# Reading a nanobody interface with a Streptomyces I36 protein

The target is a Streptomyces protein of peptidase inhibitor family I36, possibly a single domain of it. The binder is a 123-residue nanobody.

Target sequence: MRKRSLALTVLSAAFAGIAATAPSASAAGSSACPDGNFCLWPTFASYPTPVETPVLVTSGDWSGNVDGFVFQNTGSRAVDVEYTSYLDHGTTPVDGTVCVTRDKASRQFFYNPTTVHKVTWRADNTC

Starting nanobody: QVQLVESGGGLAQAGGSLRLSCAASGRTFSIRAMAWFRQPPGKEREFVAAGFWSSGITYYADSVKGRFTISRDNAKNTVYLQMNSLKPEDTAVYYCAAFVSPPSLMIGELSYWGQGTQVTVSS

Numbering runs sequentially along each chain, without an antibody scheme. The site is rich in aromatic side chains. It includes target F44 and Y47 in one loop, target Q108 through P113 in another, and the target's strand residues F69, F71, Y83 and V98. The nanobody meets it with its framework and its three binding loops, CDR1, CDR2 and CDR3.

All structures and binding outcomes here are computer predictions, not measurements. Every substitution is in the binder, and each mutant is made from, and compared with, the best design so far.

## The aromatic surface and the CDR3 backbone

Can you estimate whether Y59->K + F99->L improves, impairs or maintains binding?

Prediction: It likely impairs binding severely. In the starting design, binder Y59 rests against target T43, F44 and F69, while binder F99 meets target F44, Y47, F109 and Y111. The mutant cannot be placed reliably, so its contacts are unknown. Losing rings from an aromatic interface is a plausible cause, but this pair cannot tell us which loss matters.

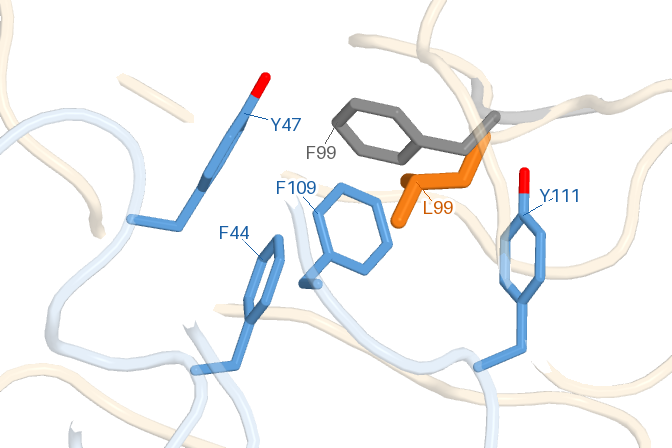
F99->L laid onto the earlier pose near target F44, Y47, F109 and Y111, with the old side chain gray, the new one orange and target residues blue. Here and below, any dashes link polar atoms that lie close in one sampled model; a bond that most other predictions lack is treated as absent in the text.

Does M106->L + G108->T affect how the nanobody binds?

Prediction: It seems to, and modelled binding improves greatly. Binder L106 keeps methionine's contacts with target Y83 and V94 and its backbone hydrogen bond to target Y111, but no longer reaches target L87. Binder T108 retains glycine's backbone pairing with target F109, adds hydrogen bonds to target Q108 and the F109 backbone, and lies against target F109 and Y111.

Nearby, binder S101 gains a hydrogen bond and packing with target Y111, while binder V100 loses its bond to that residue and binder S54 its bond to target H89. Neither substitution can take sole credit from this result. Both are carried forward.

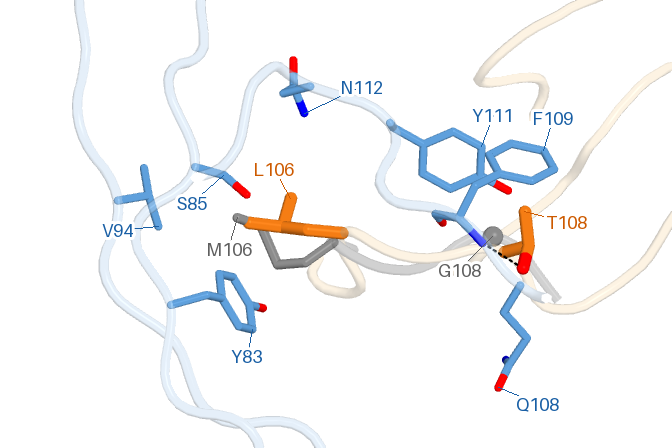
M106->L + G108->T beside target Y83, V94, Q108, F109 and Y111.

## CDR2 beside target H89

Is the G56->I mutant predicted to bind more strongly?

Prediction: Yes, it appears to bind more strongly. Binder G56 only grazes target H89, whereas isoleucine settles against it. The added side chain probably buries surface that glycine leaves open. I56 joins the best design so far.

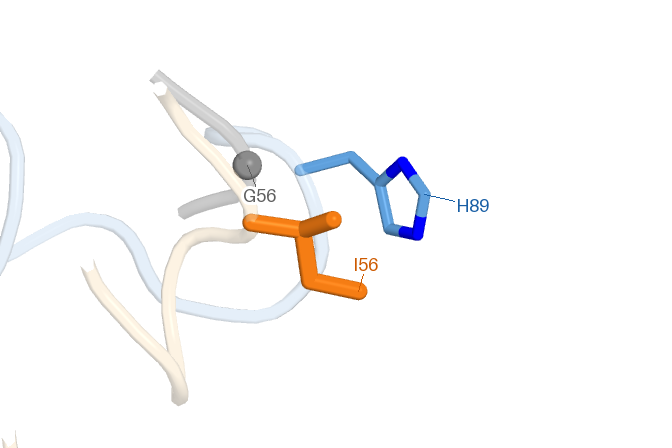
G56->I beside target H89.

## Around target F109 and Y111

Could T108->G weaken the interaction?

Prediction: Yes, it likely weakens it sharply. Glycine keeps the backbone pairing with target F109 but gives up threonine's additional hydrogen bonds and its packing against target F109 and Y111. This reversal isolates binder position 108 and suggests that threonine contributes substantially to the earlier gain.

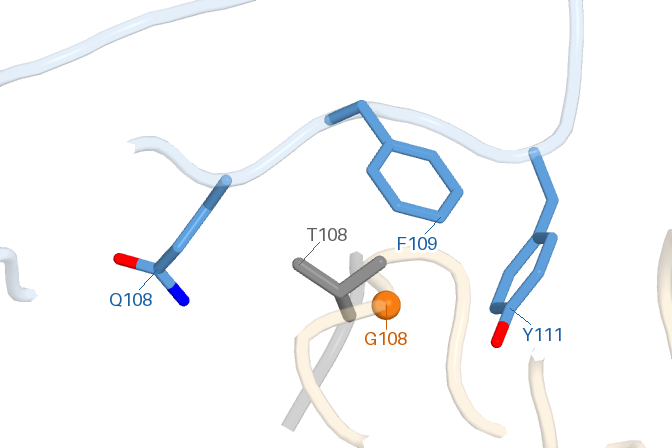
T108->G beside target Q108, F109 and Y111.

Would you expect S101->G to improve, impair or maintain binding?

Prediction: It likely impairs binding greatly. Binder S101 both touches target Y111 and hydrogen-bonds to it, while glycine hardly reaches it. The backbone of binder V100 regains a bond to that tyrosine, apparently too little to replace the serine side chain.

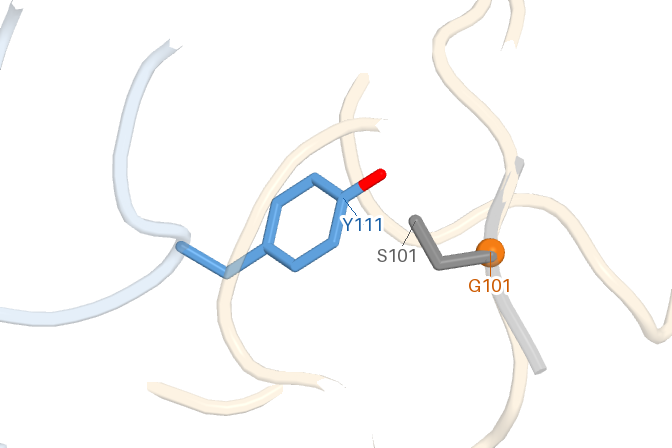
S101->G beside target Y111.

Can you tell whether R32->L affects binding?

Prediction: It seems to, with much weaker binding expected. At this CDR1 position, arginine and leucine both lean on target Y111. Binder T108 loses a hydrogen bond to the target F109 backbone, which hints at an indirect effect, but the local contacts do not explain so large a drop.

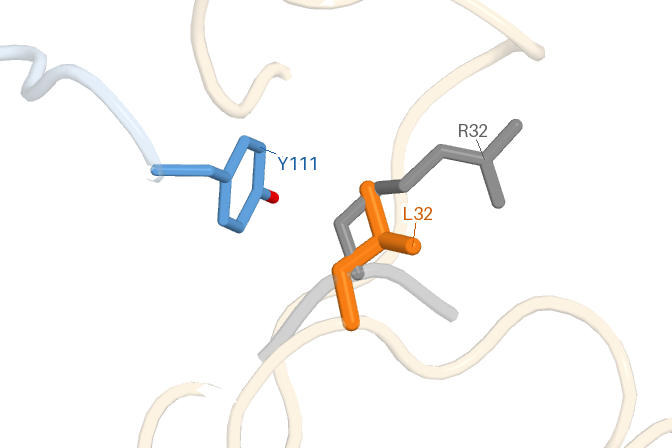
R32->L beside target Y111.

## CDR3 across the hydrophobic surface

Is the L106->T mutant predicted to bind more strongly?

Prediction: No, it appears to bind far more weakly. Leucine lies against target Y83 and V94 and pairs its backbone with target Y111. Threonine holds no lasting target contact, and binder S101 also loses its grip on target Y111. A shorter, more polar side chain probably suits this hydrophobic patch poorly.

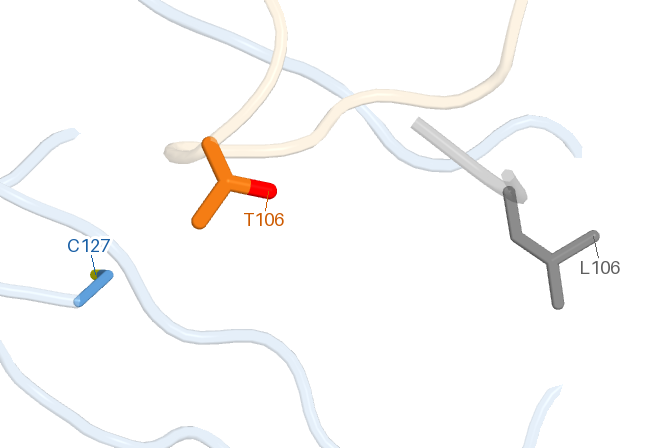
L106->T, with the old binder laid onto the new pose and target C127 drawn.

Could F99->L on its own weaken the interaction?

Prediction: Yes, it likely weakens it drastically. Binder F99 sits among target Y47, F109 and Y111, and with leucine no dependable binding arrangement emerges. Leucine is still hydrophobic, so the size and flat shape of the ring probably matter. This substitution is damaging even without Y59->K.

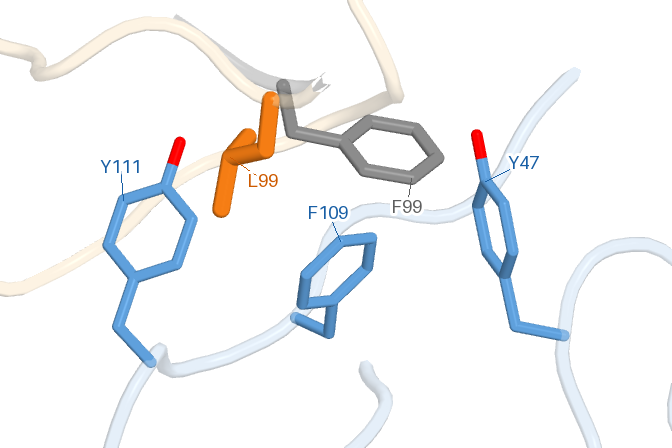
F99->L laid onto the earlier pose near target Y47, F109 and Y111.

Does I107->V + T108->G improve, impair or maintain binding?

Prediction: It likely impairs binding greatly. Binder V107 preserves isoleucine's contacts with target F71, V98 and F110, while binder G108 again keeps only its backbone pairing with target F109. Since T108->G alone causes a large drop, the result says little about valine.

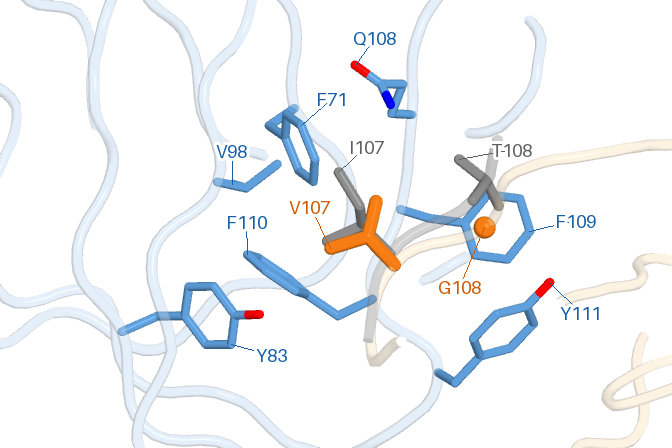
I107->V + T108->G among target F71, V98, Q108, F109, F110 and Y111.

## The binder loops facing target Y111

Does A33->D + F52->L change how the nanobody binds?

Prediction: It seems to, and computed binding is far weaker. Binder A33 touches target Y111, and binder F52 fits against target F44, F109 and Y111. The mutant has no trustworthy placement. Burying a charge beside a ring could be costly, as could shrinking an aromatic side chain, but the effects are not separated here.

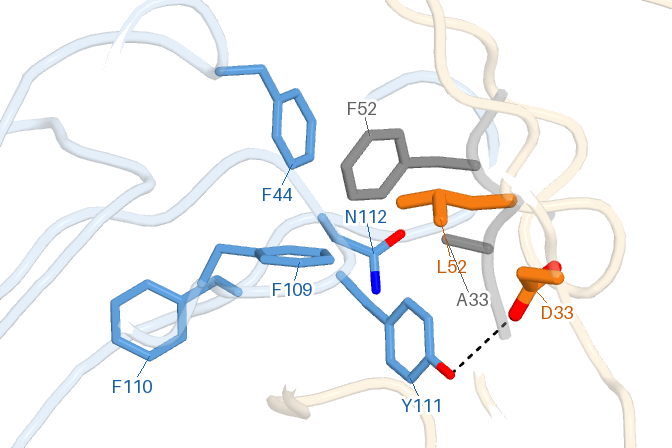
A33->D + F52->L near target F44, F109, F110, Y111 and N112.

Is the S101->T mutant predicted to bind more strongly?

Prediction: No, it appears to bind much more weakly. Threonine still touches target Y111 but lacks serine's hydrogen bond to it. Both side chains carry a hydroxyl, so the extra methyl group may prevent that hydroxyl from pointing in a useful direction.

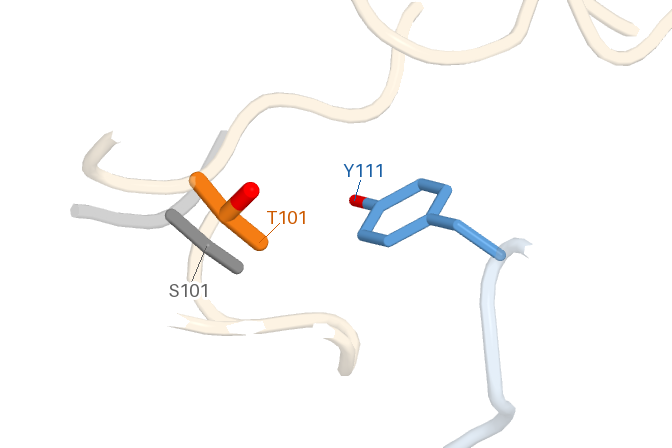
S101->T beside target Y111.

Could S101->E weaken the interaction?

Prediction: Yes, it likely weakens it greatly. Glutamate loses the hydrogen bond and only brushes target Y111. Other CDR3 contacts slip too: binder L106 leaves target V94, binder I107 leaves target F110, and binder T108 loses its bond to target Q108. Glycine, threonine and glutamate all lose serine's bond, suggesting that this position needs a small, precisely placed hydroxyl.

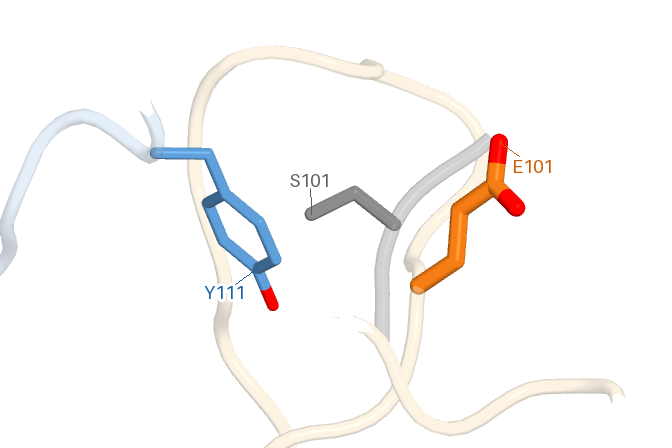
S101->E beside target Y111.

## CDR3 against the target's strands

What is your estimate for I107->G: improved, impaired or maintained binding?

Prediction: Binding is likely much impaired. Isoleucine fills space against target F71, V98 and F110. Glycine gives up that packing and makes a backbone hydrogen bond with target F109, while binder S101 and L106 lose their bonds to target Y111. The hydrophobic side chain probably anchors the surrounding loop.

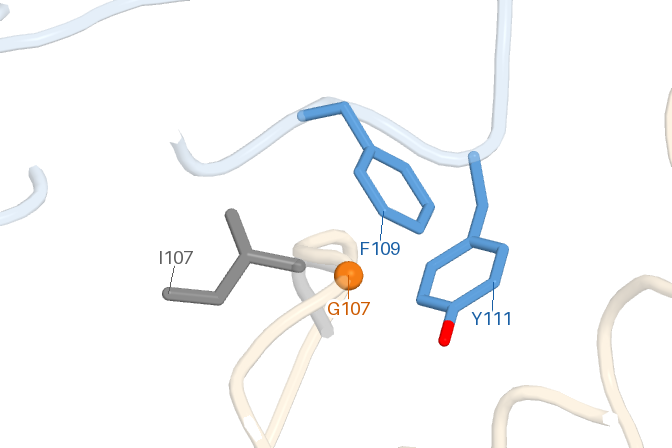
I107->G near target F109 and Y111, with the old binder laid onto the new pose.

Can you tell whether L106->P affects binding?

Prediction: It seems to, and modelled binding improves. Proline keeps the contact with target Y83 and the backbone bond with target Y111, while trading target V94 for V98. Binder I107 now also reaches target F109, although binder S54 and S55 lose hydrogen bonds to target N112 and Y111, respectively.

Proline is nonpolar, unlike threonine, and its ring may hold the loop in a suitable shape. Its backbone carbonyl can still accept a hydrogen bond. P106 is carried forward.

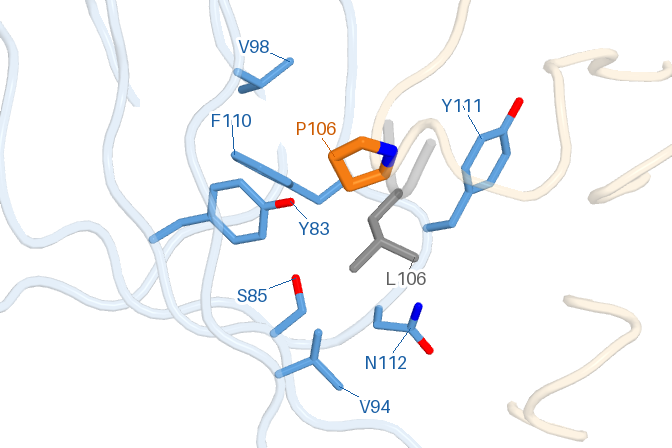
L106->P among target Y83, V94, V98, F110 and Y111.

## The aromatic surface and its borders

Is the Y59->M + F99->M mutant predicted to bind more strongly?

Prediction: No, it appears to bind far more weakly. Binder M59 keeps tyrosine's contacts with target F44 and F69 and adds target T43. Binder M99 still meets target Y47 and F109 but misses target Y111, which also loses its contact with binder A33 and its bond with binder S101. A looser fit around that tyrosine may explain the drop, though neither substitution is isolated.

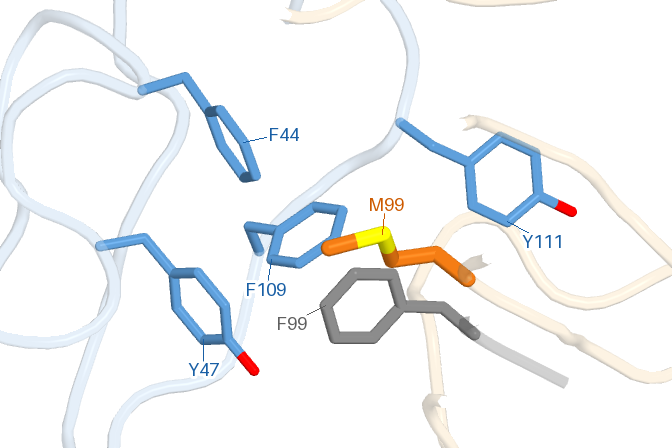
F99->M near target F44, Y47, F109 and Y111.

Could F99->K weaken the interaction?

Prediction: Yes, it likely weakens it severely. A flexible, charged chain replaces the ring lying among target Y47, F109 and Y111, and no reliable complex results. Together with the leucine and methionine mutants, this points to a preference for an aromatic side chain here.

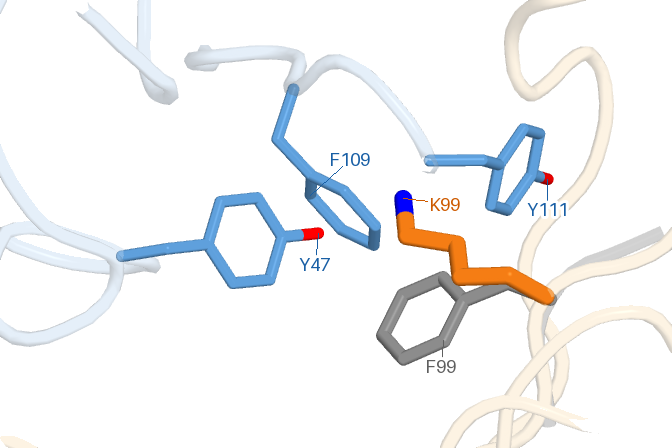
F99->K laid onto the earlier pose near target Y47, F109 and Y111.

Would R32->T improve, impair or maintain binding?

Prediction: It likely impairs binding greatly. Threonine, like arginine, touches target Y111. Binder S101 loses its bond to that residue and binder P106 loses contact with target V98, although binder S54 and V100 regain hydrogen bonds. Both replacements of binder R32 disturb CDR3 contacts, so arginine may help position that loop, though the evidence is indirect.

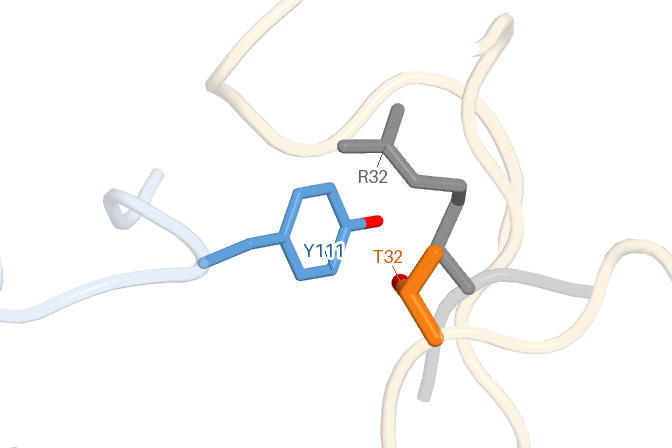
R32->T beside target Y111.

Does S55->T + I107->W affect how the nanobody binds?

Prediction: It seems to, with far weaker binding expected. Binder position 55 only skims the target near H89 and N112 with either side chain. Binder W107 keeps contact with target F71, V98 and F110 but exchanges target F109 for Y83, and binder P106 loses target V98. The bulky ring may crowd its neighbor, but a contribution from S55->T cannot be excluded.

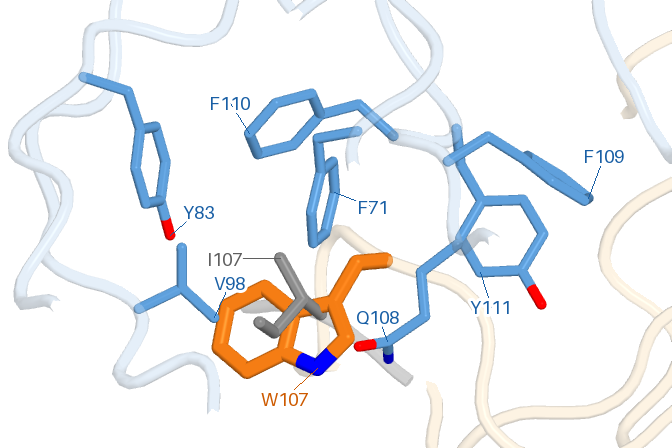
I107->W among target F71, Y83, V98, F109 and F110.

## The whole interface

The best design overall carries G56->I + M106->P + G108->T relative to the start. It is predicted to bind far better than the starting nanobody, and its interface is modelled with confidence.

Final nanobody: QVQLVESGGGLAQAGGSLRLSCAASGRTFSIRAMAWFRQPPGKEREFVAAGFWSSIITYYADSVKGRFTISRDNAKNTVYLQMNSLKPEDTAVYYCAAFVSPPSLPITELSYWGQGTQVTVSS

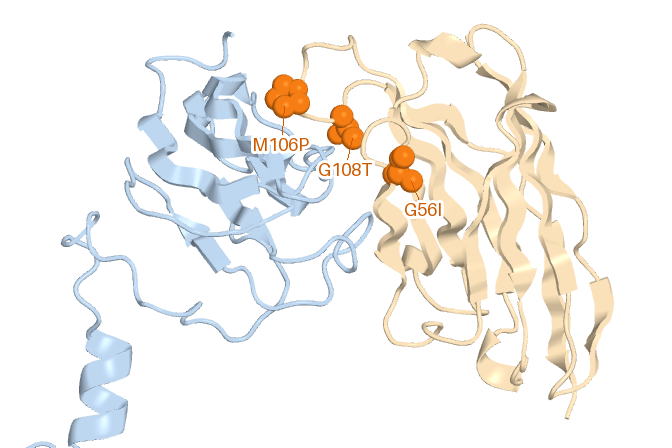
The final complex, with the target pale blue, the binder pale orange and the side chains that differ from the start as orange spheres.

The predictions favor a binder that closely surrounds target F109 and Y111. On the binder, that means an aromatic F99, a small hydrogen-bonding S101, a T108 that combines packing with hydrogen bonds, and a retained R32, whose role is less clear.

Against the target's strands, they favor nonpolar side chains of moderate size: proline ahead of leucine at binder position 106, and isoleucine at 107. Binder I56 adds useful contact with target H89. Binder F37, F47, A50, F52 and Y59 cover target F44, although none is tested alone.

The predictions argue against leucine or lysine at binder position 99, smaller or larger side chains at 101, polar threonine at 106, glycine at 107 or 108, and shortening R32. A charge at binder position 33, loss of the rings at 52 or 59, and tryptophan at 107 also call for caution, though that evidence comes only from paired substitutions.